The target is a PadR family transcriptional regulator from Halomarina oriensis.

Target sequence: MNQLTGFQRDLLWTVADIQPAIGQEIKRELEEEGYEVVTHGRFYPNMDELVSAGLVEKHVQVPDLRTNTYTLTDEGHRVLEERKRWEADRANPPAQVTAD

Starting binder, an 88-residue miniprotein: HDLDKIPVHIAVIRPNGHRLFINMPYGYAKVETIRRVLTEESGIKIKDERVVEDLVREIRRRVEAGDYPPIPDSPAGQFILDLTPQQQ

This is the structural model for those sequences.
Amino acid sequence: MNQLTGFQRDLLWTVADIQPAIGQEIKRELEEEGYEVVTHGRFYPNMDELVSAGLVEKHVQVPDLRTNTYTLTDEGHRVLEERKRWEADRANPPAQVTAD
Amino acid sequence: HDLDKIPVHIAVIRPNGHRLFINMPYGYAKVETIRRVLTEESGIKIKDERVVEDLVREIRRRVEAGDYPPIPDSPAGQFILDLTPQQQ
């Protein structure tokens, strides 16, 4: 059972959304979605955990490592689909009173 | 020199069984370069350098023998570096 932090889950969704993507693009996307500043020291250790957990694939580009790209694995896709289903099952809004 | 530009795609199987990929022109496919990438980009410590030396030798053999296809648009691990404990 993977235990992702909220930040790690947002990372995973961001990779899913814009893959294949370099780290700078993913950081920028997170900042546009409401994160204040995504520092190097927060971003890369958390991304490395997703890669180590087998949810993200890292494609190292030699010699320009700034262009390393990230994609989702099959397991990463499954984790997000399970989460989406879990959220949908629980995100039922209260019945609206306007039916009156 | 034309050989130096042939793209080399390496699938690295980490000790935990998960994969990462290293893409480079053949001219960069040297032991020191691959060791540095493994350490700096994935935190993998290579205890036995011979696994990387064998990989580089195999890459050289295949590229220089013309046994390497032209650049595929999306190759998936043309060369494999297996770092699981069972392969050490």
């Amino acid at each position: 059972m993977n235990q992702l932090t909220g930040f790690q889950r947002d990372l995973l969704w961001t990779v899913a959304d814009i893959q294949p993507a370099i780290g700078q693009e993913i950081k920028r996307e997170l900042e546009e979605e409401g994160y204040e500043v995504v520092t190097h020291g927060r971003f890369y250790p958390n991304m490395d955990e997703l890669v180590s957990a087998g949810l993200v694939e890292k494609h190292v580009q030699v010699p320009d490592l700034r262009t390393n790209t990230y994609t989702l694995t099959d397991e990463g896709h499954r984790v997000l689909e399970e989460r989406k289903r879990w959220e949908a099952d629980r995100a039922n809004p209260p019945a609206q009173v306007t039916a009156d | 020199h034309d050989l130096d530009k042939i793209p080399v795609h390496i699938a690295v199987i980490r000790p935990n069984g998960h994969r990462l990929f290293i893409n480079m022109p053949y001219g960069y496919a040297k032991v020191e370069t691959i060791r540095r990438v493994l350490t700096e980009e994935s935190g993998i410590k290579i205890k036995d350098e011979r696994v990387v030396e064998d990989l580089v030798r195999e890459i050289r053999r295949r590229v220089e023998a013309g046994d390497y296809p032209p650049i595929p648009d999306s190759p998936a691990g043309q060369f494999i570096l297996d770092l699981t404990p069972q392969q050490q």

The site centres on a target strand, E57 to Q61, flanked by helix residues V51 and S52 and loop residues G54, V62, P63, L65 and N68. The binder's second strand pairs with it backbone to backbone, and its first helix lies alongside.

All structures and binding outcomes here are computed, not measured. Each round mutates the parent, the best binder so far.

## Round 1

Problem: What does N16D+F21E+Y28D do to predicted binding?

Solution: It becomes much weaker, and no reliable pose emerges. In the parent, N16 hydrogen-bonds to the target's S52 backbone, F21 rests on target E57 and H59, and Y28 covers target V62 and P63. Replacing two rings with acids, one beside E57, plausibly costs packing and adds repulsion.

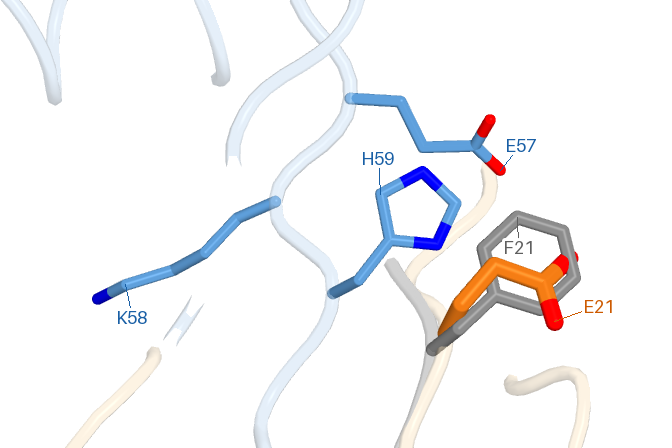
F21E beside target E57, K58 and H59, with the old side chain gray, the new one orange and target residues blue. Only one of the repeated predictions is pictured each time, with dashes for its possible hydrogen bonds; the text counts only contacts that most of the models share.

## Round 2

Problem: Is R14F+P25F+V37N worth keeping?

Solution: No, predicted binding declines sharply, leaving the pose uncertain. Strand residues R14 and P25 only graze the target, while helix residue V37 packs against its V60. A polar asparagine may suit that greasy contact poorly, but the two bulky rings could also be responsible.

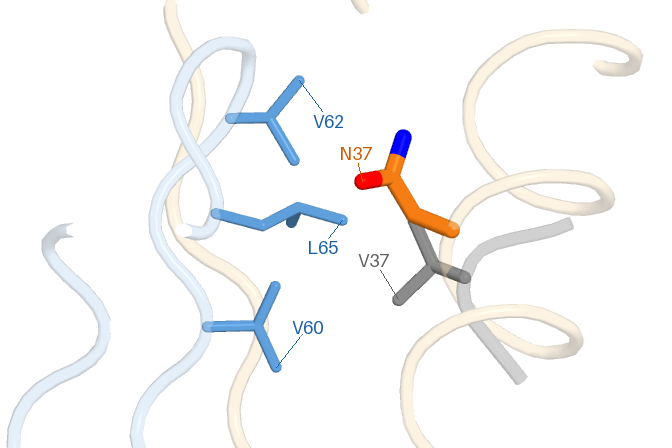
V37N with target V60, V62 and L65.

## Round 3

Problem: Is the target bound less tightly after R35L+D67S?

Solution: No, about equally tightly in the prediction. Helix position 35 and loop position 67 make no lasting target contact before or after, which probably explains the indifference. The parent stays.

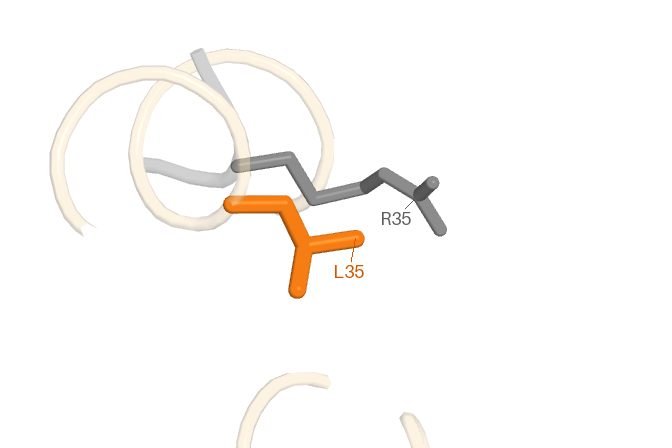
R35L, with no target residue near enough to draw.

## Round 4

Problem: What consequence does F21Q+Y28M have?

Solution: Predicted binding weakens. Q21 keeps the backbone hydrogen bonds to target K58 and V60 and still touches H59, but leaves E57. M28 reaches target V62 and P63, though a flexible chain may cover them less well than a ring. Binder N16 and H18 also lose their bonds to target S52.

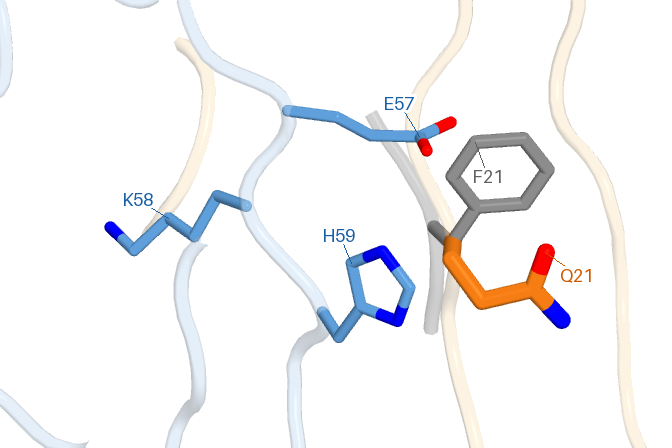
F21Q with target E57, K58 and H59.

## Round 5

Problem: Would L20F be worth adopting?

Solution: Not especially; predicted binding barely changes. This strand position goes from brushing target K58 and V60 to packing against them. The ring fits without evident benefit, so the parent stays.

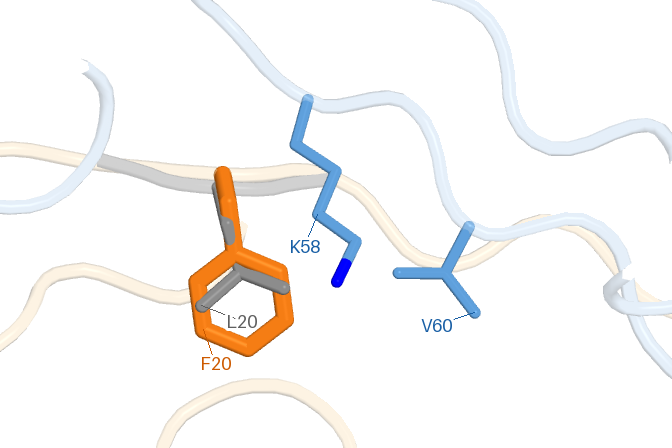
L20F with target K58 and V60.

## Round 6

Problem: Does Y28I loosen the hold on the target?

Solution: Yes, the predicted hold is looser. I28 retains target V62 but no longer reaches P63, and binder N16 and H18 again let go of target S52. Aromatic rings stack well on proline, which suggests why tyrosine suits this loop position.

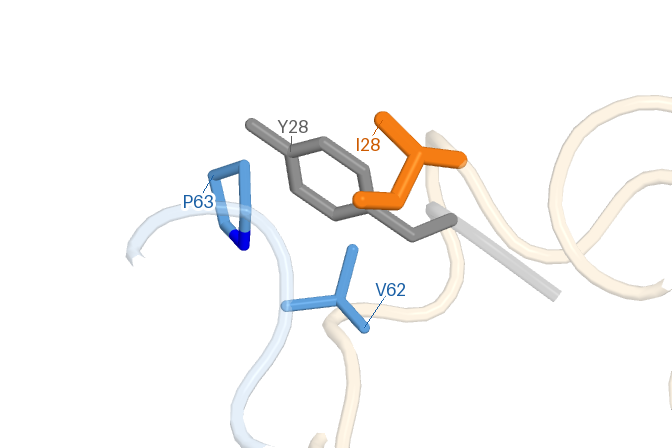
Y28I with target V62 and P63.

## Round 7

Problem: How does F21W+Y28F+E41A affect binding?

Solution: It is predicted to weaken, with no dependable pose. The parent's helix residue E41 forms a salt bridge with target K58 and a hydrogen bond to N68, both impossible for alanine. The larger ring at 21 and the missing hydroxyl at 28 may also contribute.

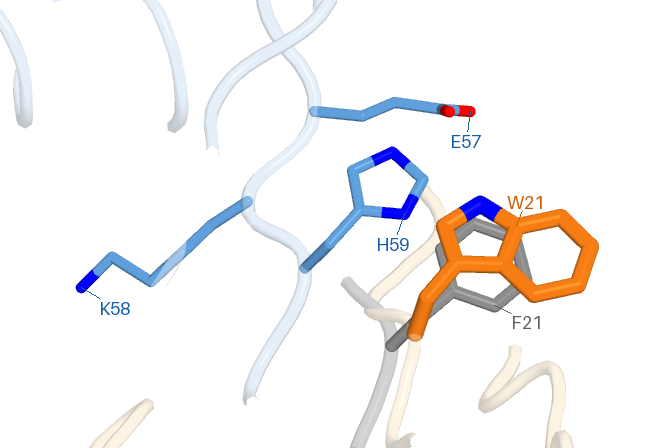
F21W with target E57, K58 and H59.

## Round 8

Problem: Is F21L+E41L worth keeping?

Solution: No, predicted binding declines. L21 preserves the contacts of F21, whereas L41 touches only target L65, giving up K58, V60 and N68. The lost polar bonds are the likelier cause, though neither mutation is tested alone.

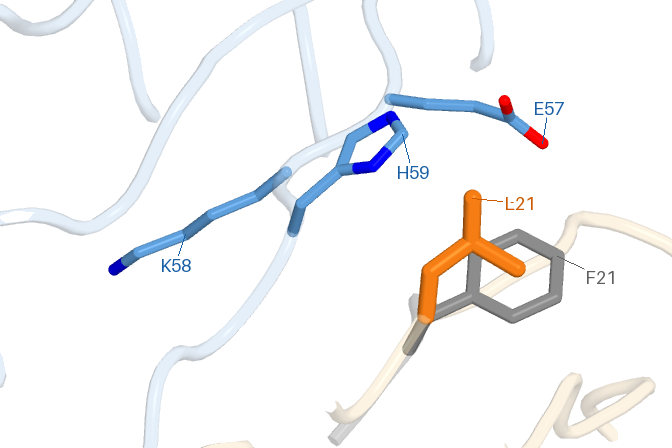
F21L with target E57, K58 and H59.

## Round 9

Problem: Is the target held less tightly after R14A+F21T?

Solution: No, more tightly in the prediction, and this becomes the parent. A14 drops a faint contact with target V51 and S52. T21 keeps the strand pairing and trades ring packing for a hydrogen bond to target H59, while binder R19 gains a backbone bond to target K58.

Threonine favors strands, which may help, but the credit could belong to either mutation. The bonds to target S52 vanish here too, so they appear dispensable.

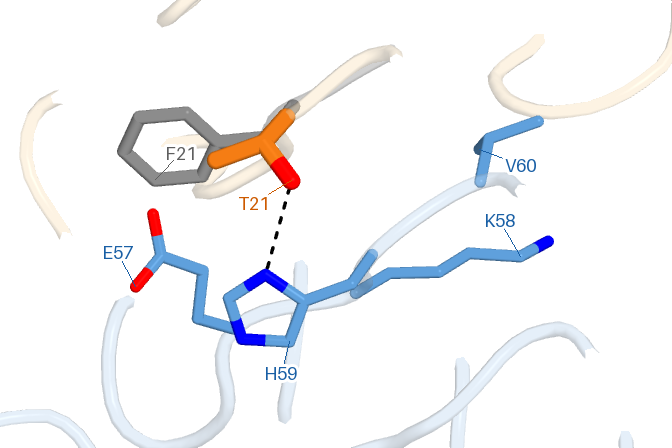
F21T with target E57, K58, H59 and V60.

## Round 10

Problem: What follows from T21V+P25A+P75V?

Solution: Predicted binding is essentially unchanged, and the parent stays. V21 replaces the hydrogen bond to target H59 with packing on E57 and H59, and binder N23 loses a bond to target V60. Positions 25 and 75 shed only marginal contacts. Valine resembles threonine in shape, so a small branched side chain may matter more than the hydroxyl.

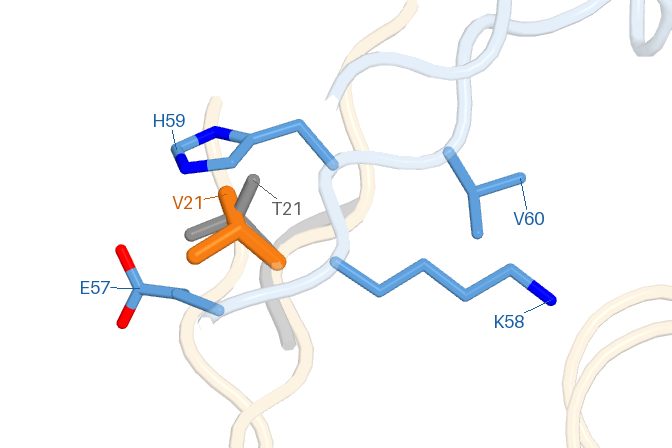
T21V with target E57, K58, H59 and V60.

## Round 11

Problem: Would P25L+Y28V+E41S be worth adopting?

Solution: No, predicted binding falls steeply and no trustworthy pose remains. Valine is probably too short to cover target P63, and serine cannot form the salt bridge with K58. The part played by L25, replacing a proline that skims target V62, is unclear.

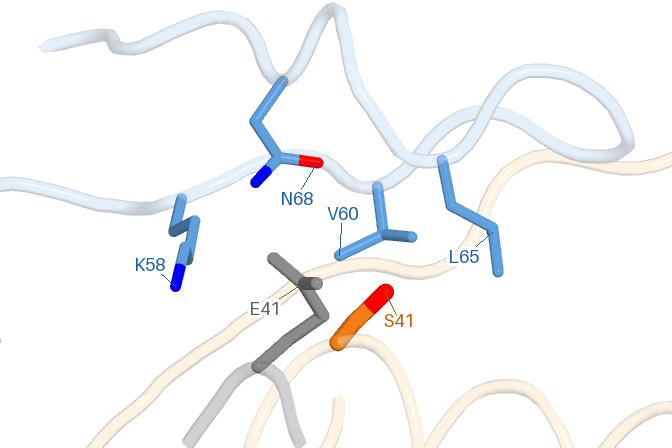
E41S with target K58, V60, L65 and N68.

## Round 12

Problem: Does H18T loosen binding?

Solution: No, it tightens predicted binding and joins the parent. H18 packs against target S52, while T18 only grazes V51 and S52. The contacts do not explain the gain; threonine may simply suit the binder's strand better.

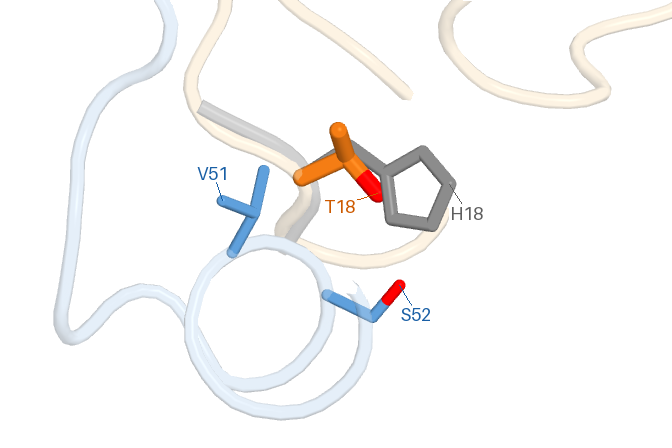
H18T with target V51 and S52.

## Round 13

Problem: What consequence does N23L have?

Solution: Predicted binding weakens. L23 keeps the backbone pairing with target V60 and V62, but loses asparagine's extra hydrogen bond to the V60 backbone and its packing on Q61. A small polar side chain seems to fit better, although that bond also disappears harmlessly in round 10.

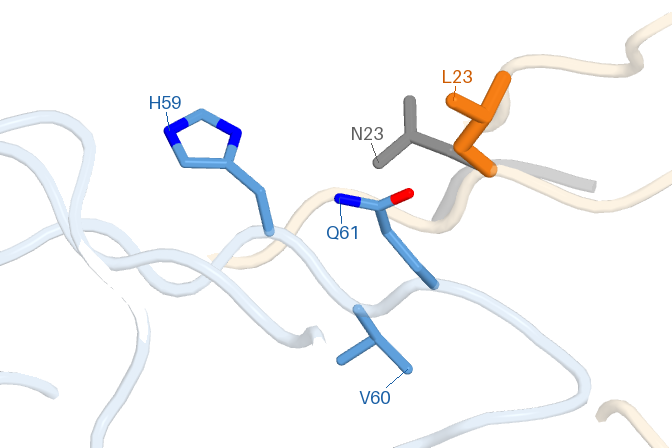
N23L with target H59, V60 and Q61.

## Round 14

Problem: Is R19F+N23L+Y28I worth keeping?

Solution: No, predicted binding drops a long way. On the pairing strand, F19 keeps target E57 and K58 but loses arginine's contacts with V51, G54 and T73. L23 again lacks the extra hydrogen bond, and I28 again misses target P63. Those two each hurt alone, so the cost of R19F is unknown.

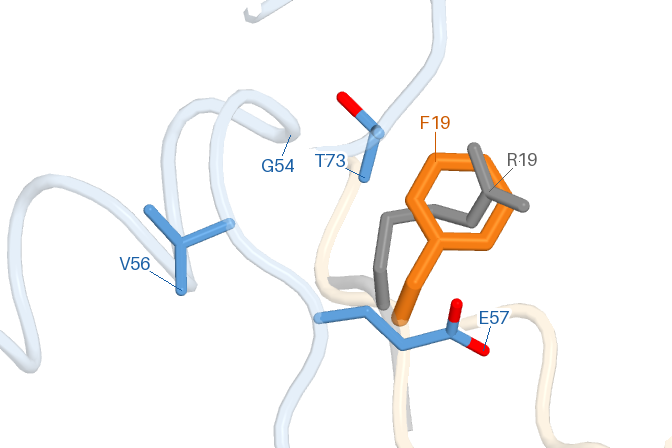
R19F with target G54, V56, E57 and T73.

## Round 15

Problem: Is the target bound less tightly after L20F+V37I?

Solution: Yes, far less tightly in the prediction. F20 keeps target K58 but leaves V60, while I37 adds L65 to its V60 contact. Elsewhere, binder Y28 slips off target V62 and N23 loses its extra bond. The interface seems to shift, but these changes do not clearly explain so large a drop.

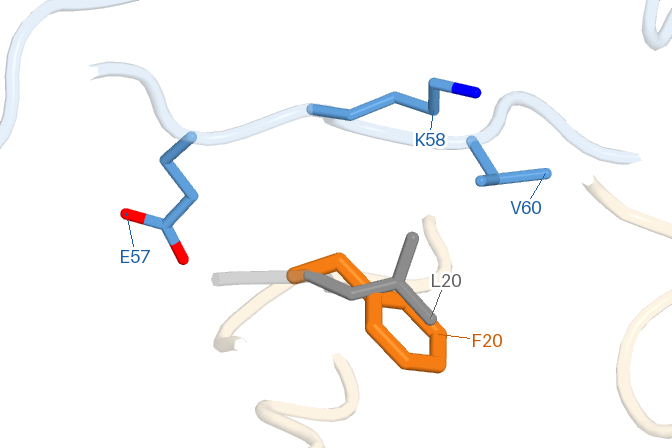
L20F with target E57, K58 and V60.

## Round 16

Problem: What does L20F+G27K+S42M do to binding?

Solution: It is predicted to strengthen, and all three mutations enter the parent. Helix position 42, previously out of contact, now packs its methionine against target K58. F20 only brushes target E57 and K58, K27 makes no lasting contact, and R19 loses several. Methionine lying along the lysine's hydrocarbon stem is a plausible source of the gain, though it is never tested alone.

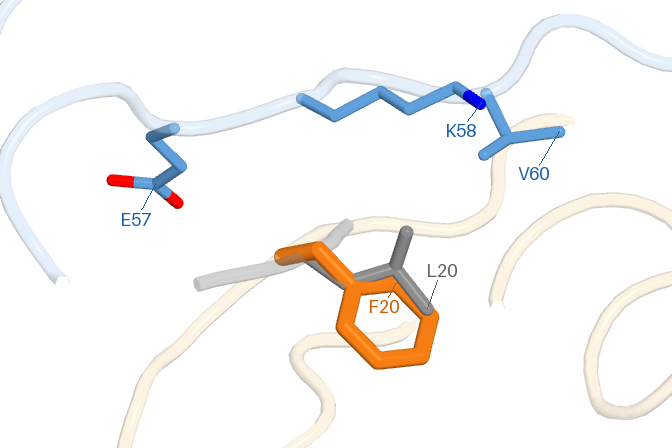
L20F with target E57, K58 and V60.

## Round 17

Problem: Would V37I+R62M+P69R be worth adopting?

Solution: Not especially; predicted binding hardly moves, and the parent stays. I37 extends from target V60 to V62 and L65, while binder E41 trades packing on L65 for K58. Binder positions 62 and 69 stay clear of the target. I37 is tolerated alongside F20 here, so a simple clash between them is unlikely to explain round 15.

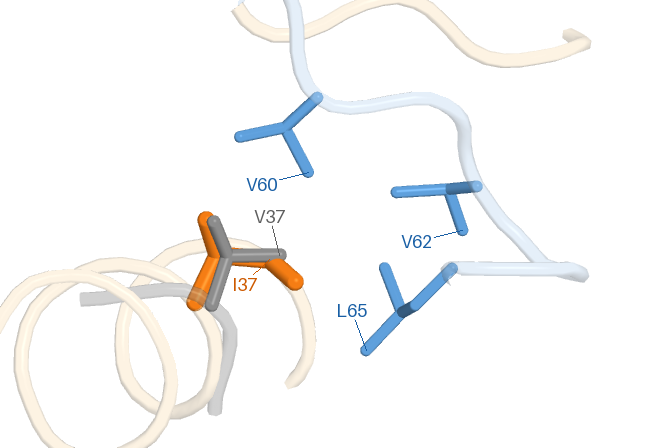
V37I with target V60, V62 and L65.

## What the target favors

The best design carries R14A+H18T+L20F+F21T+G27K+S42M. It has a confidently modelled interface and is predicted to bind far better than the start.

Final sequence: HDLDKIPVHIAVIAPNGTRFTINMPYKYAKVETIRRVLTEEMGIKIKDERVVEDLVREIRRRVEAGDYPPIPDSPAGQFILDLTPQQQ

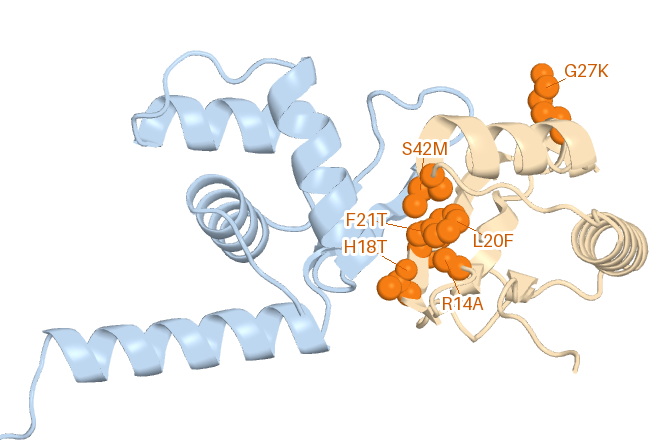
The final complex, with the target pale blue, the binder pale orange and side chains that differ from the start as orange spheres.

The predictions favor a binder strand whose positions 21 and 23 pair with the backbone of target K58, V60 and V62. Small branched residues suit this strand: threonine at 18, near target G54, and threonine or valine at 21, beside H59. Asparagine is preferred over leucine at 23.

Around that pairing, they favor hydrophobic cover for target V60, V62 and P63, supplied by binder V37, M24 and Y28. Target K58 is best met by glutamate at 41, which also bonds to N68, probably helped by methionine at 42.

They argue against replacing Y28 or N23 with aliphatic residues and, less directly, against removing E41, making position 37 polar or placing an acid beside target E57. Extra contacts alone do not ensure stronger predicted binding.